Reading the interface of a nanobody with an iron chaperone

The binder covers an acidic helix, the loop that follows it and a nearby strand on its target, an iron chaperone from an unclassified Macrococcus (possibly a single domain of that protein). Every structure and binding outcome here is computed, and none is measured.

Target sequence: MHKFDPFFDKLEDVNQLGKVQDLFEWVENTFPQLEREFKWNTPMYSDHGTFILGVSTAKAHISIAPENKTMERFKDKIEAAGYTQTAGLFKVKWKQEFDYNLLKEMIEYNIEDKKDVETFWRK

Starting nanobody: QVQLVESGGALVQPGGSLRLSCAASGFTVRNRGMRWYRQAPGKEREWVAGMAAGDGRTSYEDSVKGRFTISRDDARNTVYLQMNSLKPEDTAVYYCNVNLYRDYWGQGTQVTVSS

Modelled complex:
Amino acid sequence: MHKFDPFFDKLEDVNQLGKVQDLFEWVENTFPQLEREFKWNTPMYSDHGTFILGVSTAKAHISIAPENKTMERFKDKIEAAGYTQTAGLFKVKWKQEFDYNLLKEMIEYNIEDKKDVETFWRK
Amino acid sequence: QVQLVESGGALVQPGGSLRLSCAASGFTVRNRGMRWYRQAPGKEREWVAGMAAGDGRTSYEDSVKGRFTISRDDARNTVYLQMNSLKPEDTAVYYCNVNLYRDYWGQGTQVTVSS
């Protein structure tokens, strides 16, 4: 049983499901220390109990949420990758490719910057 | 199909060492993130160590850093956990884990550290 099964079960499009599963496998293969969290109907990853990354979907895109601090730090690289963004997340359209080098940089930043954070969210 | 088999667990005195093995079949360990977890009686399973796919970058839970080492033998398709300076609080069943669309776990190997 996969902790994200409730999320996968809502994705009826087989190509969208495959794309999301590929993203999660990449995260877990690259960062085996991250643990799955399923909170507020949203798949998330944590490190020693603190939030690192959240993923949700909409009709037109995947949303990737690395917290506001990380969004601000990587704002120009996110824009250069061709993704629209809000203060808290960026959007990858279903036909766009994931920029895995950028994702790796963001996750590495969060892991290091939050290494002493003991709460789920940044303070 | 996909199978993970842990071995090497034993009864050992504090300060001792053990090497656990996780023999994998049905996939190539180098291509996947590989993890060791442990579960003490009455406790939840906890992450201990991990090795990233490809480059083999390692990571450790704080209480085992400097004492435990995860390694990989790609030719034997096997992952190891070298455990040194063992303490009674390391007593647990140790599991290896891989995610291939879903979690796969071995049956576990018992490590008991007792004076």

Numbering runs sequentially along each chain rather than by an antibody scheme. All substitutions are in the binder, and each mutant is built on and compared with the running best, initially the starting nanobody.

1. Q: Is R32H/D103W predicted to strengthen or weaken binding? A: To weaken it. In the binder, Arg32 of CDR1 and Asp103 of CDR3 form salt bridges with target Glu25 and Arg36, respectively. Mostly neutral histidine and uncharged tryptophan probably sacrifice both, and the mutant finds no reliable pose. Neither substitution can be blamed alone.

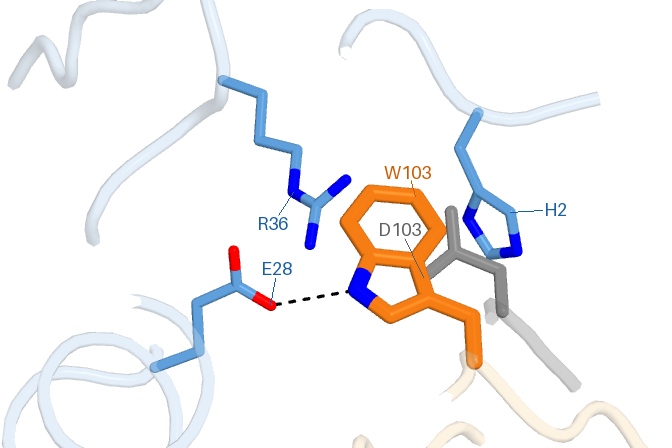
D103W beside target His2, Glu28 and Arg36, with the old side chain gray, the new one orange and target residues blue. Only one of the repeated predictions is pictured each time, with dashes for its possible hydrogen bonds; some don't hold up in repeat predictions, and the text doesn't count them.

2. Q: Should S59G bind better or worse than the running best? A: Worse, by prediction. Binder Ser59, in CDR2, rests against target Gln33. Glycine removes that side chain and adds flexibility, either of which may explain the uncertain docking.

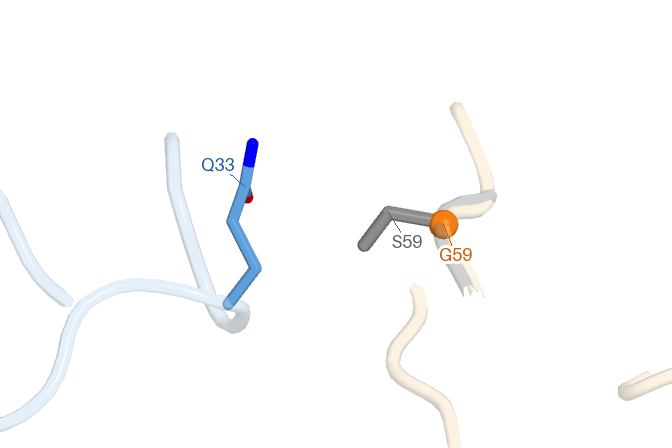
S59G laid onto the earlier pose, near target Gln33.

3. Q: Is R35E/R57W expected to be deleterious to binding? A: Yes. Binder Arg35 (CDR1) hydrogen-bonds to the backbone of target Glu28 and Pro32, and binder Arg57 (CDR2) to that of target Thr30. No dependable pose remains. Glutamate cannot donate such bonds and tryptophan reaches differently, so either could be responsible.

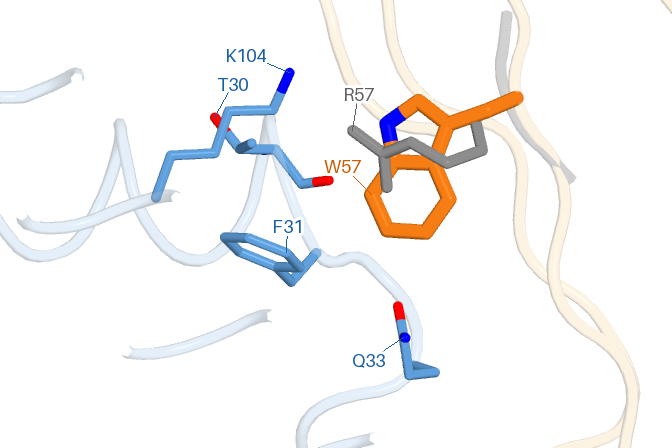
R57W laid onto the earlier pose, near target Thr30, Phe31, Gln33 and Lys104.

4. Q: With L100K, is binding predicted to drop? A: No, it is predicted to rise, and this becomes the running best. Leucine and lysine at this CDR3 position both only graze target Glu25, so contacts do not explain the gain. Positive charge near the acidic helix may help.

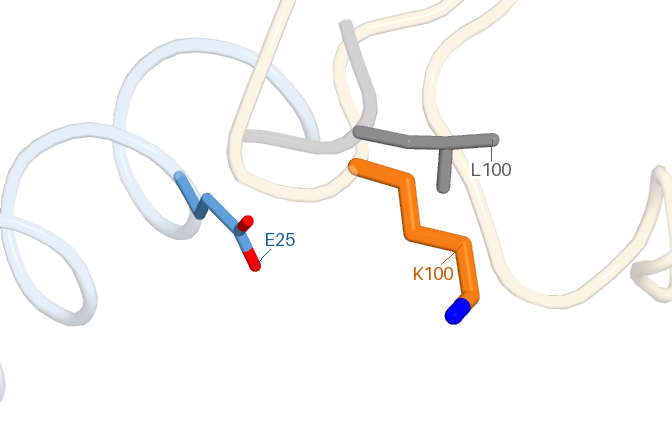
L100K beside target Glu25.

5. Q: Does R32K/A52S make a better, worse or equivalent binder? A: A better one in the model, and both substitutions carry forward. Binder Lys32 keeps the salt bridge with target Glu25. In CDR2, Ser52 packs against target Thr30 and Pro32, which alanine only brushed. Binder Asn99 now leans on target Glu28, while binder Tyr101 trades a backbone hydrogen bond to target Glu25 for a bond to Asp22. A snugger fit is plausible, but the credit cannot be divided.

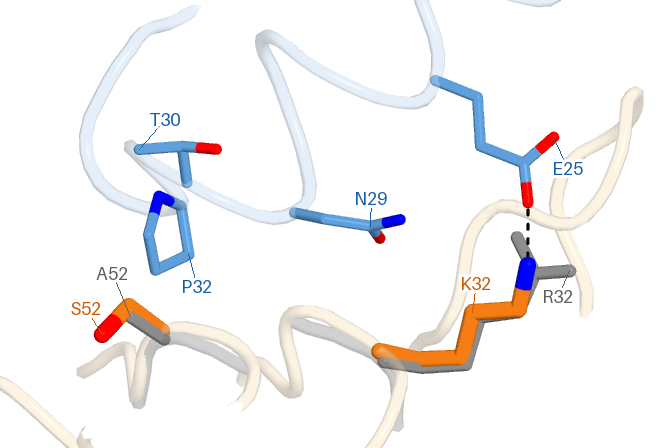
R32K/A52S among target Glu25, Asn29, Thr30 and Pro32.

6. Q: Would K32R/K100L be worth keeping? A: No, predicted binding declines sharply. Binder Lys32 pairs with target Glu25 and Lys100 skims it; reverting both leaves no trustworthy pose. This mutant is the starting nanobody plus Ser52, so the serine apparently needs at least one of the lysines.

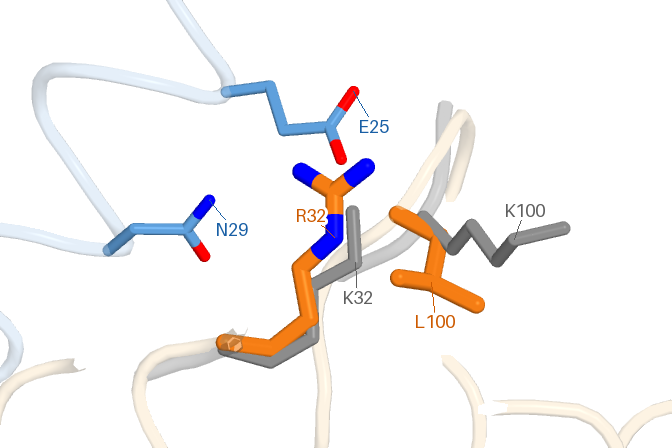
K32R/K100L laid onto the earlier pose, near target Glu25 and Asn29.

7. Q: Does G33T/R57K strengthen or weaken the modelled association? A: It weakens it greatly. The backbone of binder Gly33 (CDR1) hydrogen-bonds to target Asn29, while binder Arg57 reaches the backbone of target Thr30. The mutant has no clear placement. Threonine may crowd the first contact, or shorter lysine may miss the second.

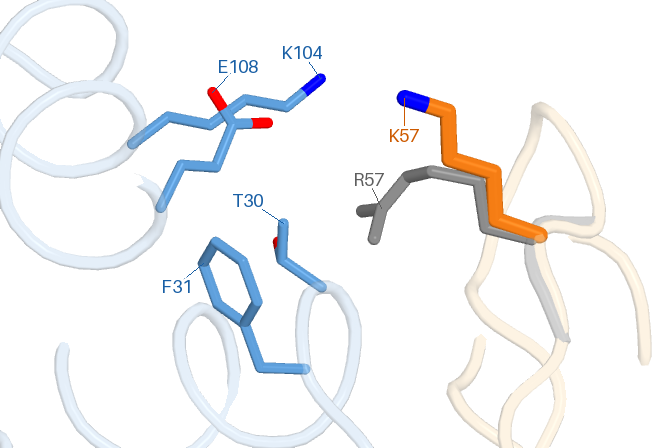
R57K laid onto the earlier pose, near target Thr30, Phe31, Lys104 and Glu108.

8. Q: Should K100D bind better or worse than the running best? A: Far worse, by prediction. Binder Lys100 makes only glancing contact with target Glu25, yet aspartate leaves the pose unresolved. Charge repulsion would fit both this loss and lysine's advantage over leucine.

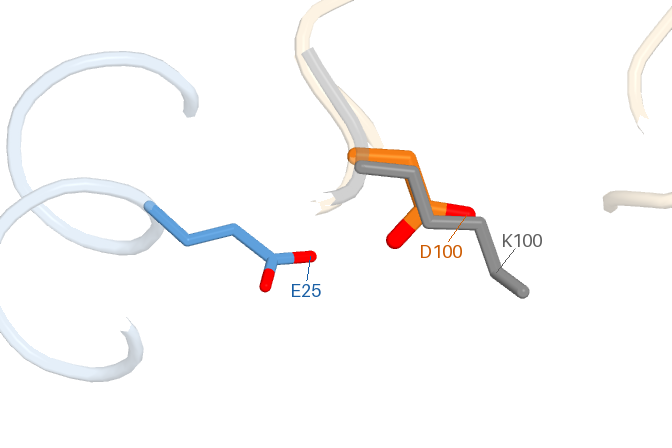
K100D laid onto the earlier pose, near target Glu25.

9. Q: Is S52H predicted to harm binding? A: Yes, severely. Binder Ser52 nestles against target Thr30 and Pro32, and with histidine no convincing complex forms. A site that accepts alanine and serine probably lacks room for a ring.

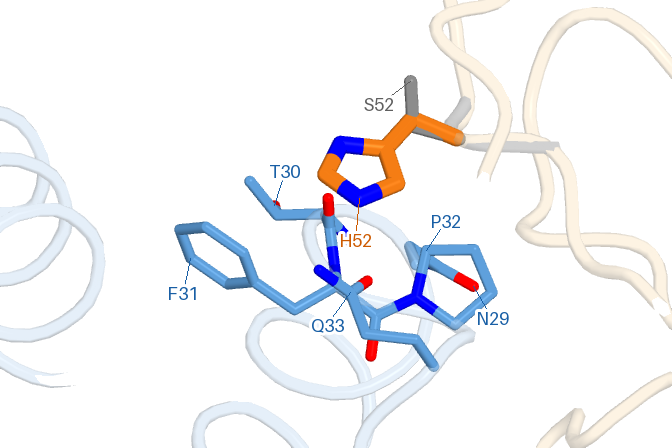
S52H laid onto the earlier pose, near target Asn29, Thr30, Phe31, Pro32 and Gln33.

10. Q: With R35N, is binding predicted to drop? A: Yes, steeply. Binder Arg35 packs against target Glu28 and Pro32, bonds to their backbones and, in the running best, forms a salt bridge with Glu28. Asparagine gives no reliable pose, likely because it is too short and uncharged.

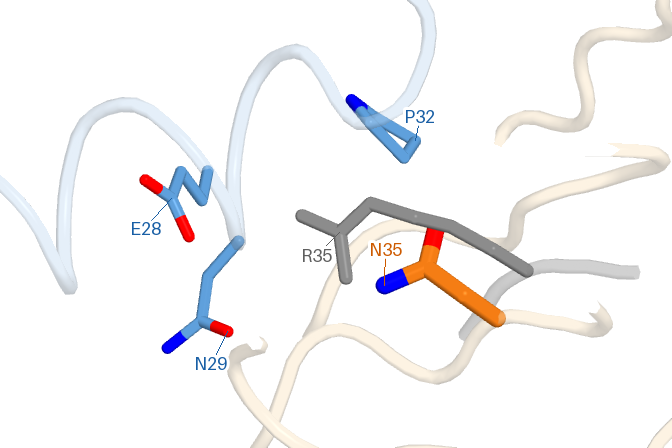
R35N beside target Glu28, Asn29 and Pro32.

11. Q: Does G33F make a better, worse or equivalent binder? A: A much worse one in the model. Binder Gly33 brings its backbone within bonding distance of target Asn29. A phenyl ring probably blocks this close approach, and the docking becomes uncertain.

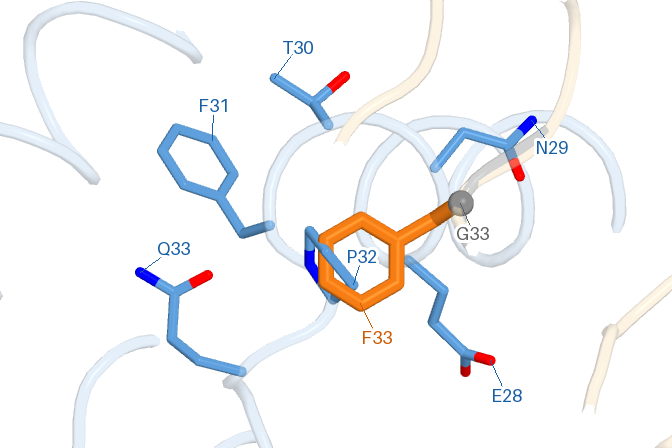
G33F laid onto the earlier pose, near target Glu28 through Gln33.

12. Q: Would M34F be worth keeping? A: No, predicted binding falls heavily. Binder Met34, in CDR1, hardly meets target Pro32, so contacts do not explain why the mutant lacks a settled pose. This position usually faces a nanobody's core, where a ring might displace the neighbouring interface residues.

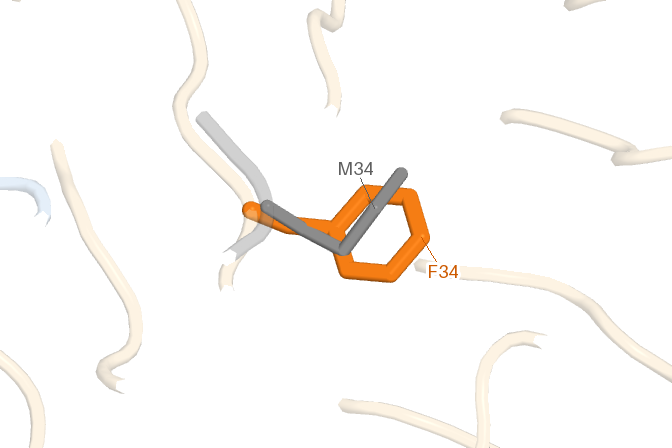
M34F laid onto the earlier pose, with no target residue close enough to draw.

13. Q: Is R35I predicted to strengthen or weaken binding? A: To weaken it greatly, with no dependable pose. Isoleucine might still pack on target Pro32, but it cannot supply binder Arg35's hydrogen bonds or its salt bridge to target Glu28. Hydrophobic contact alone seems insufficient.

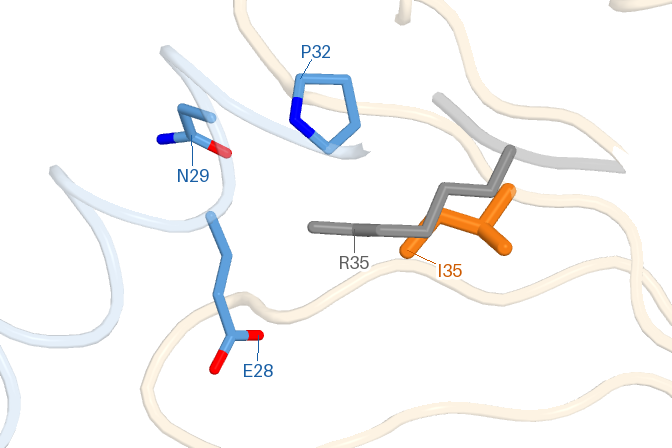
R35I beside target Glu28, Asn29 and Pro32.

14. Q: Should G33Q bind better or worse than the running best? A: Far worse, by prediction. The backbone bond from binder Gly33 to target Asn29 gives way to an ill-defined complex. Flexible, polar glutamine fails as phenylalanine does, suggesting that the obstacle is space or backbone shape.

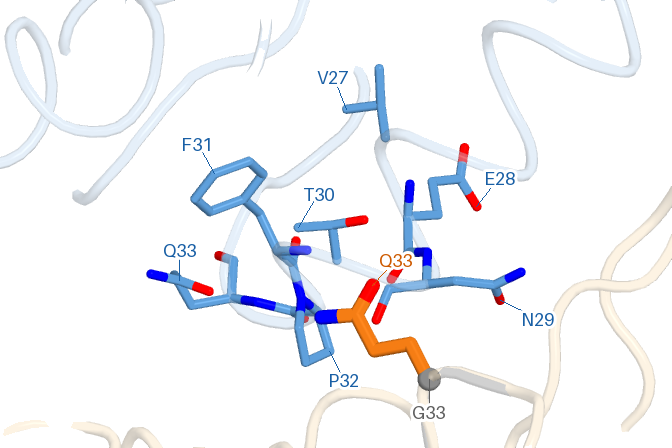
G33Q laid onto the earlier pose, near target Val27 through Gln33.

15. Q: Is N99Y expected to be deleterious to binding? A: No, it is predicted to be highly advantageous and becomes the running best. Binder Asn99, in CDR3, hydrogen-bonds to and packs against target Glu28. Tyrosine gives up the bond but lies against target Glu25, Glu28 and Arg36. Its broad ring probably covers the carbon portions of these long side chains, outweighing both the lost bond and a new proximity between positively charged binder Arg35 and target Arg36.

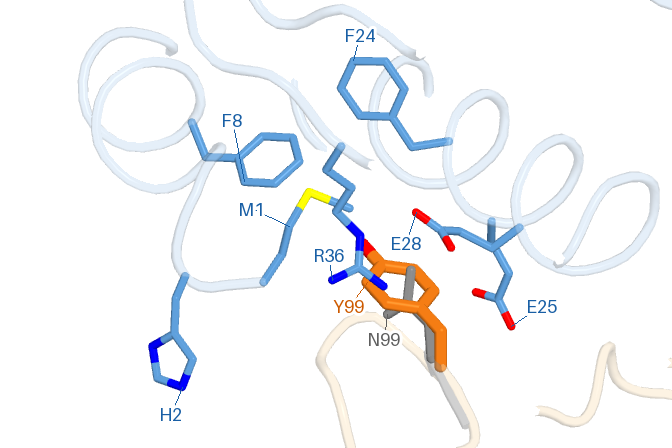
N99Y among target Phe8, Phe24, Glu25, Glu28 and Arg36.

16. Q: With R35V, is binding predicted to drop? A: Yes, sharply, and the pose is uncertain. Valine removes the like-charge pairing with target Arg36, but also binder Arg35's bonds to target Glu28 and Pro32. Those bonds appear to matter more.

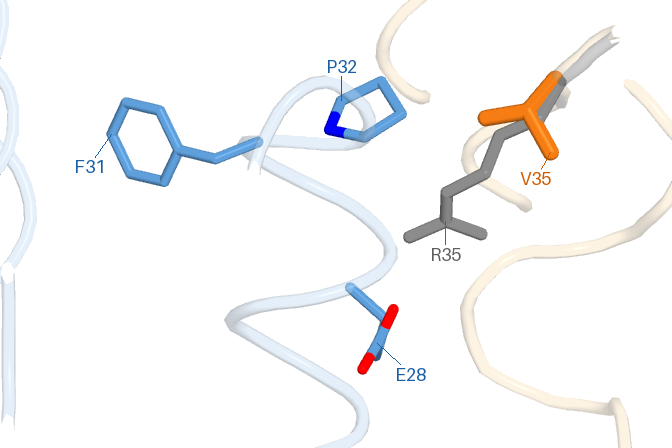
R35V laid onto the earlier pose, near target Glu28, Phe31 and Pro32.

17. Q: Does R35Q make a better, worse or equivalent binder? A: A much worse one in the model, without a clear placement. Glutamine can donate hydrogen bonds, but lacks binder Arg35's reach and its charge pairing with target Glu28. The site seems to need these properties together.

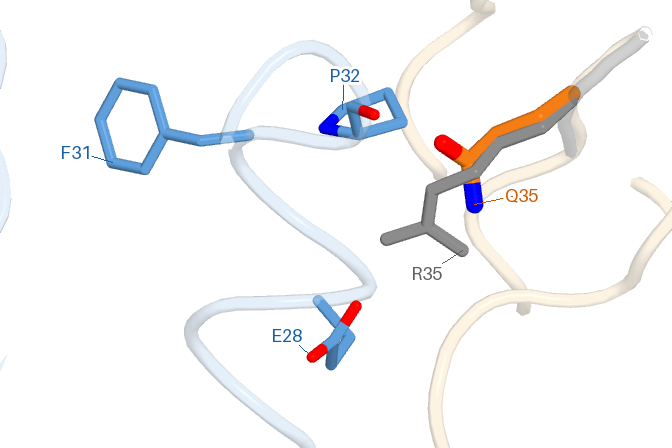
R35Q laid onto the earlier pose, near target Glu28, Phe31 and Pro32.

18. Q: Would D103A be worth keeping? A: No, predicted binding declines steeply. Alanine cannot maintain binder Asp103's salt bridge with target Arg36, and no reliable pose emerges. Made alone, this substitution points to the acid's importance more directly than the first mutant does.

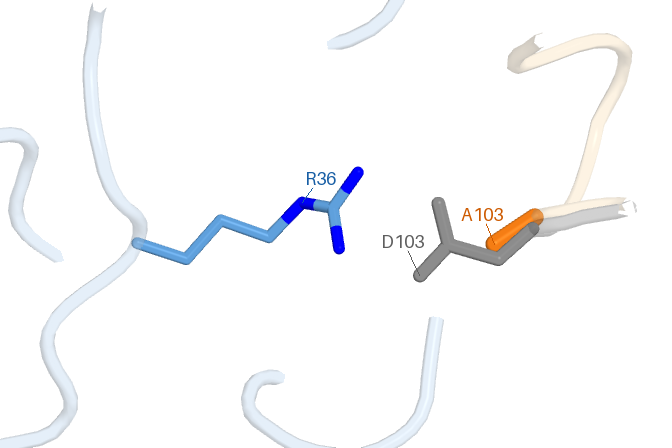
D103A laid onto the earlier pose, near target Arg36.

19. Q: Does S59G strengthen or weaken the modelled association now that the binder carries Tyr99? A: It weakens it greatly. Binder Ser59 packs against target Gln33, whereas glycine keeps no consistent contact with the target. The loss in both backgrounds suggests that this small side chain is useful.

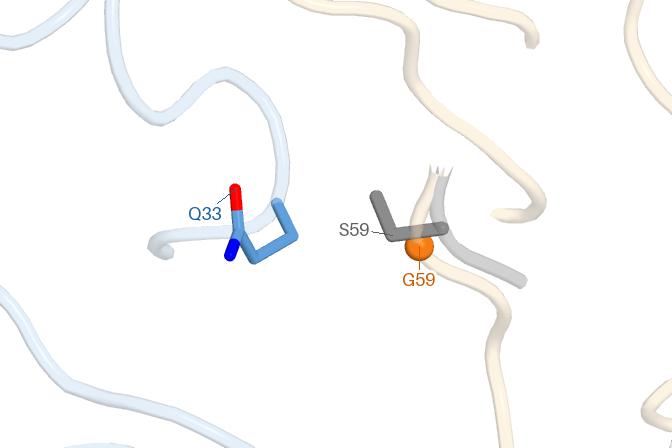
S59G beside target Gln33.

The best design overall is mutant 15, which carries R32K/A52S/N99Y/L100K. It is predicted to bind far better than the starting nanobody, with a confidently modelled interface.

Final nanobody: QVQLVESGGALVQPGGSLRLSCAASGFTVRNKGMRWYRQAPGKEREWVAGMSAGDGRTSYEDSVKGRFTISRDDARNTVYLQMNSLKPEDTAVYYCNVYKYRDYWGQGTQVTVSS

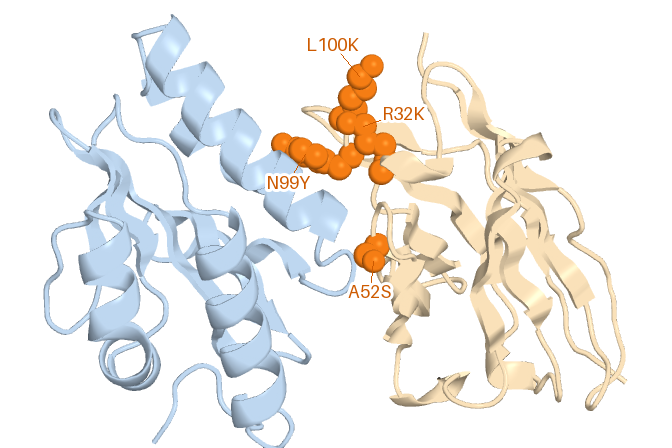
The final complex, with the target pale blue, the binder pale orange and side chains that differ from the start as orange spheres.

Against this target, the predictions favor matched charges around a broad aromatic contact. On the binder, that means Lys32 opposite target Glu25, Lys100 nearby, Asp103 opposite target Arg36, and Tyr99 lying across target Glu25, Glu28 and Arg36. Binder Arg35, which holds target Glu28 and Pro32, outperforms every replacement tried.

Where the target's helix turns into its loop, the predictions favor small binder residues: Gly33 at Asn29, Ser52 at Thr30 and Ser59 at Gln33. Binder Trp47, Ala53, Arg57 and Tyr101 also make contacts, but none is tested alone. The binder changes to avoid are a side chain at 33, a ring at 34 or 52, an acid at 100, glycine at 59, and loss of Arg35 or Asp103.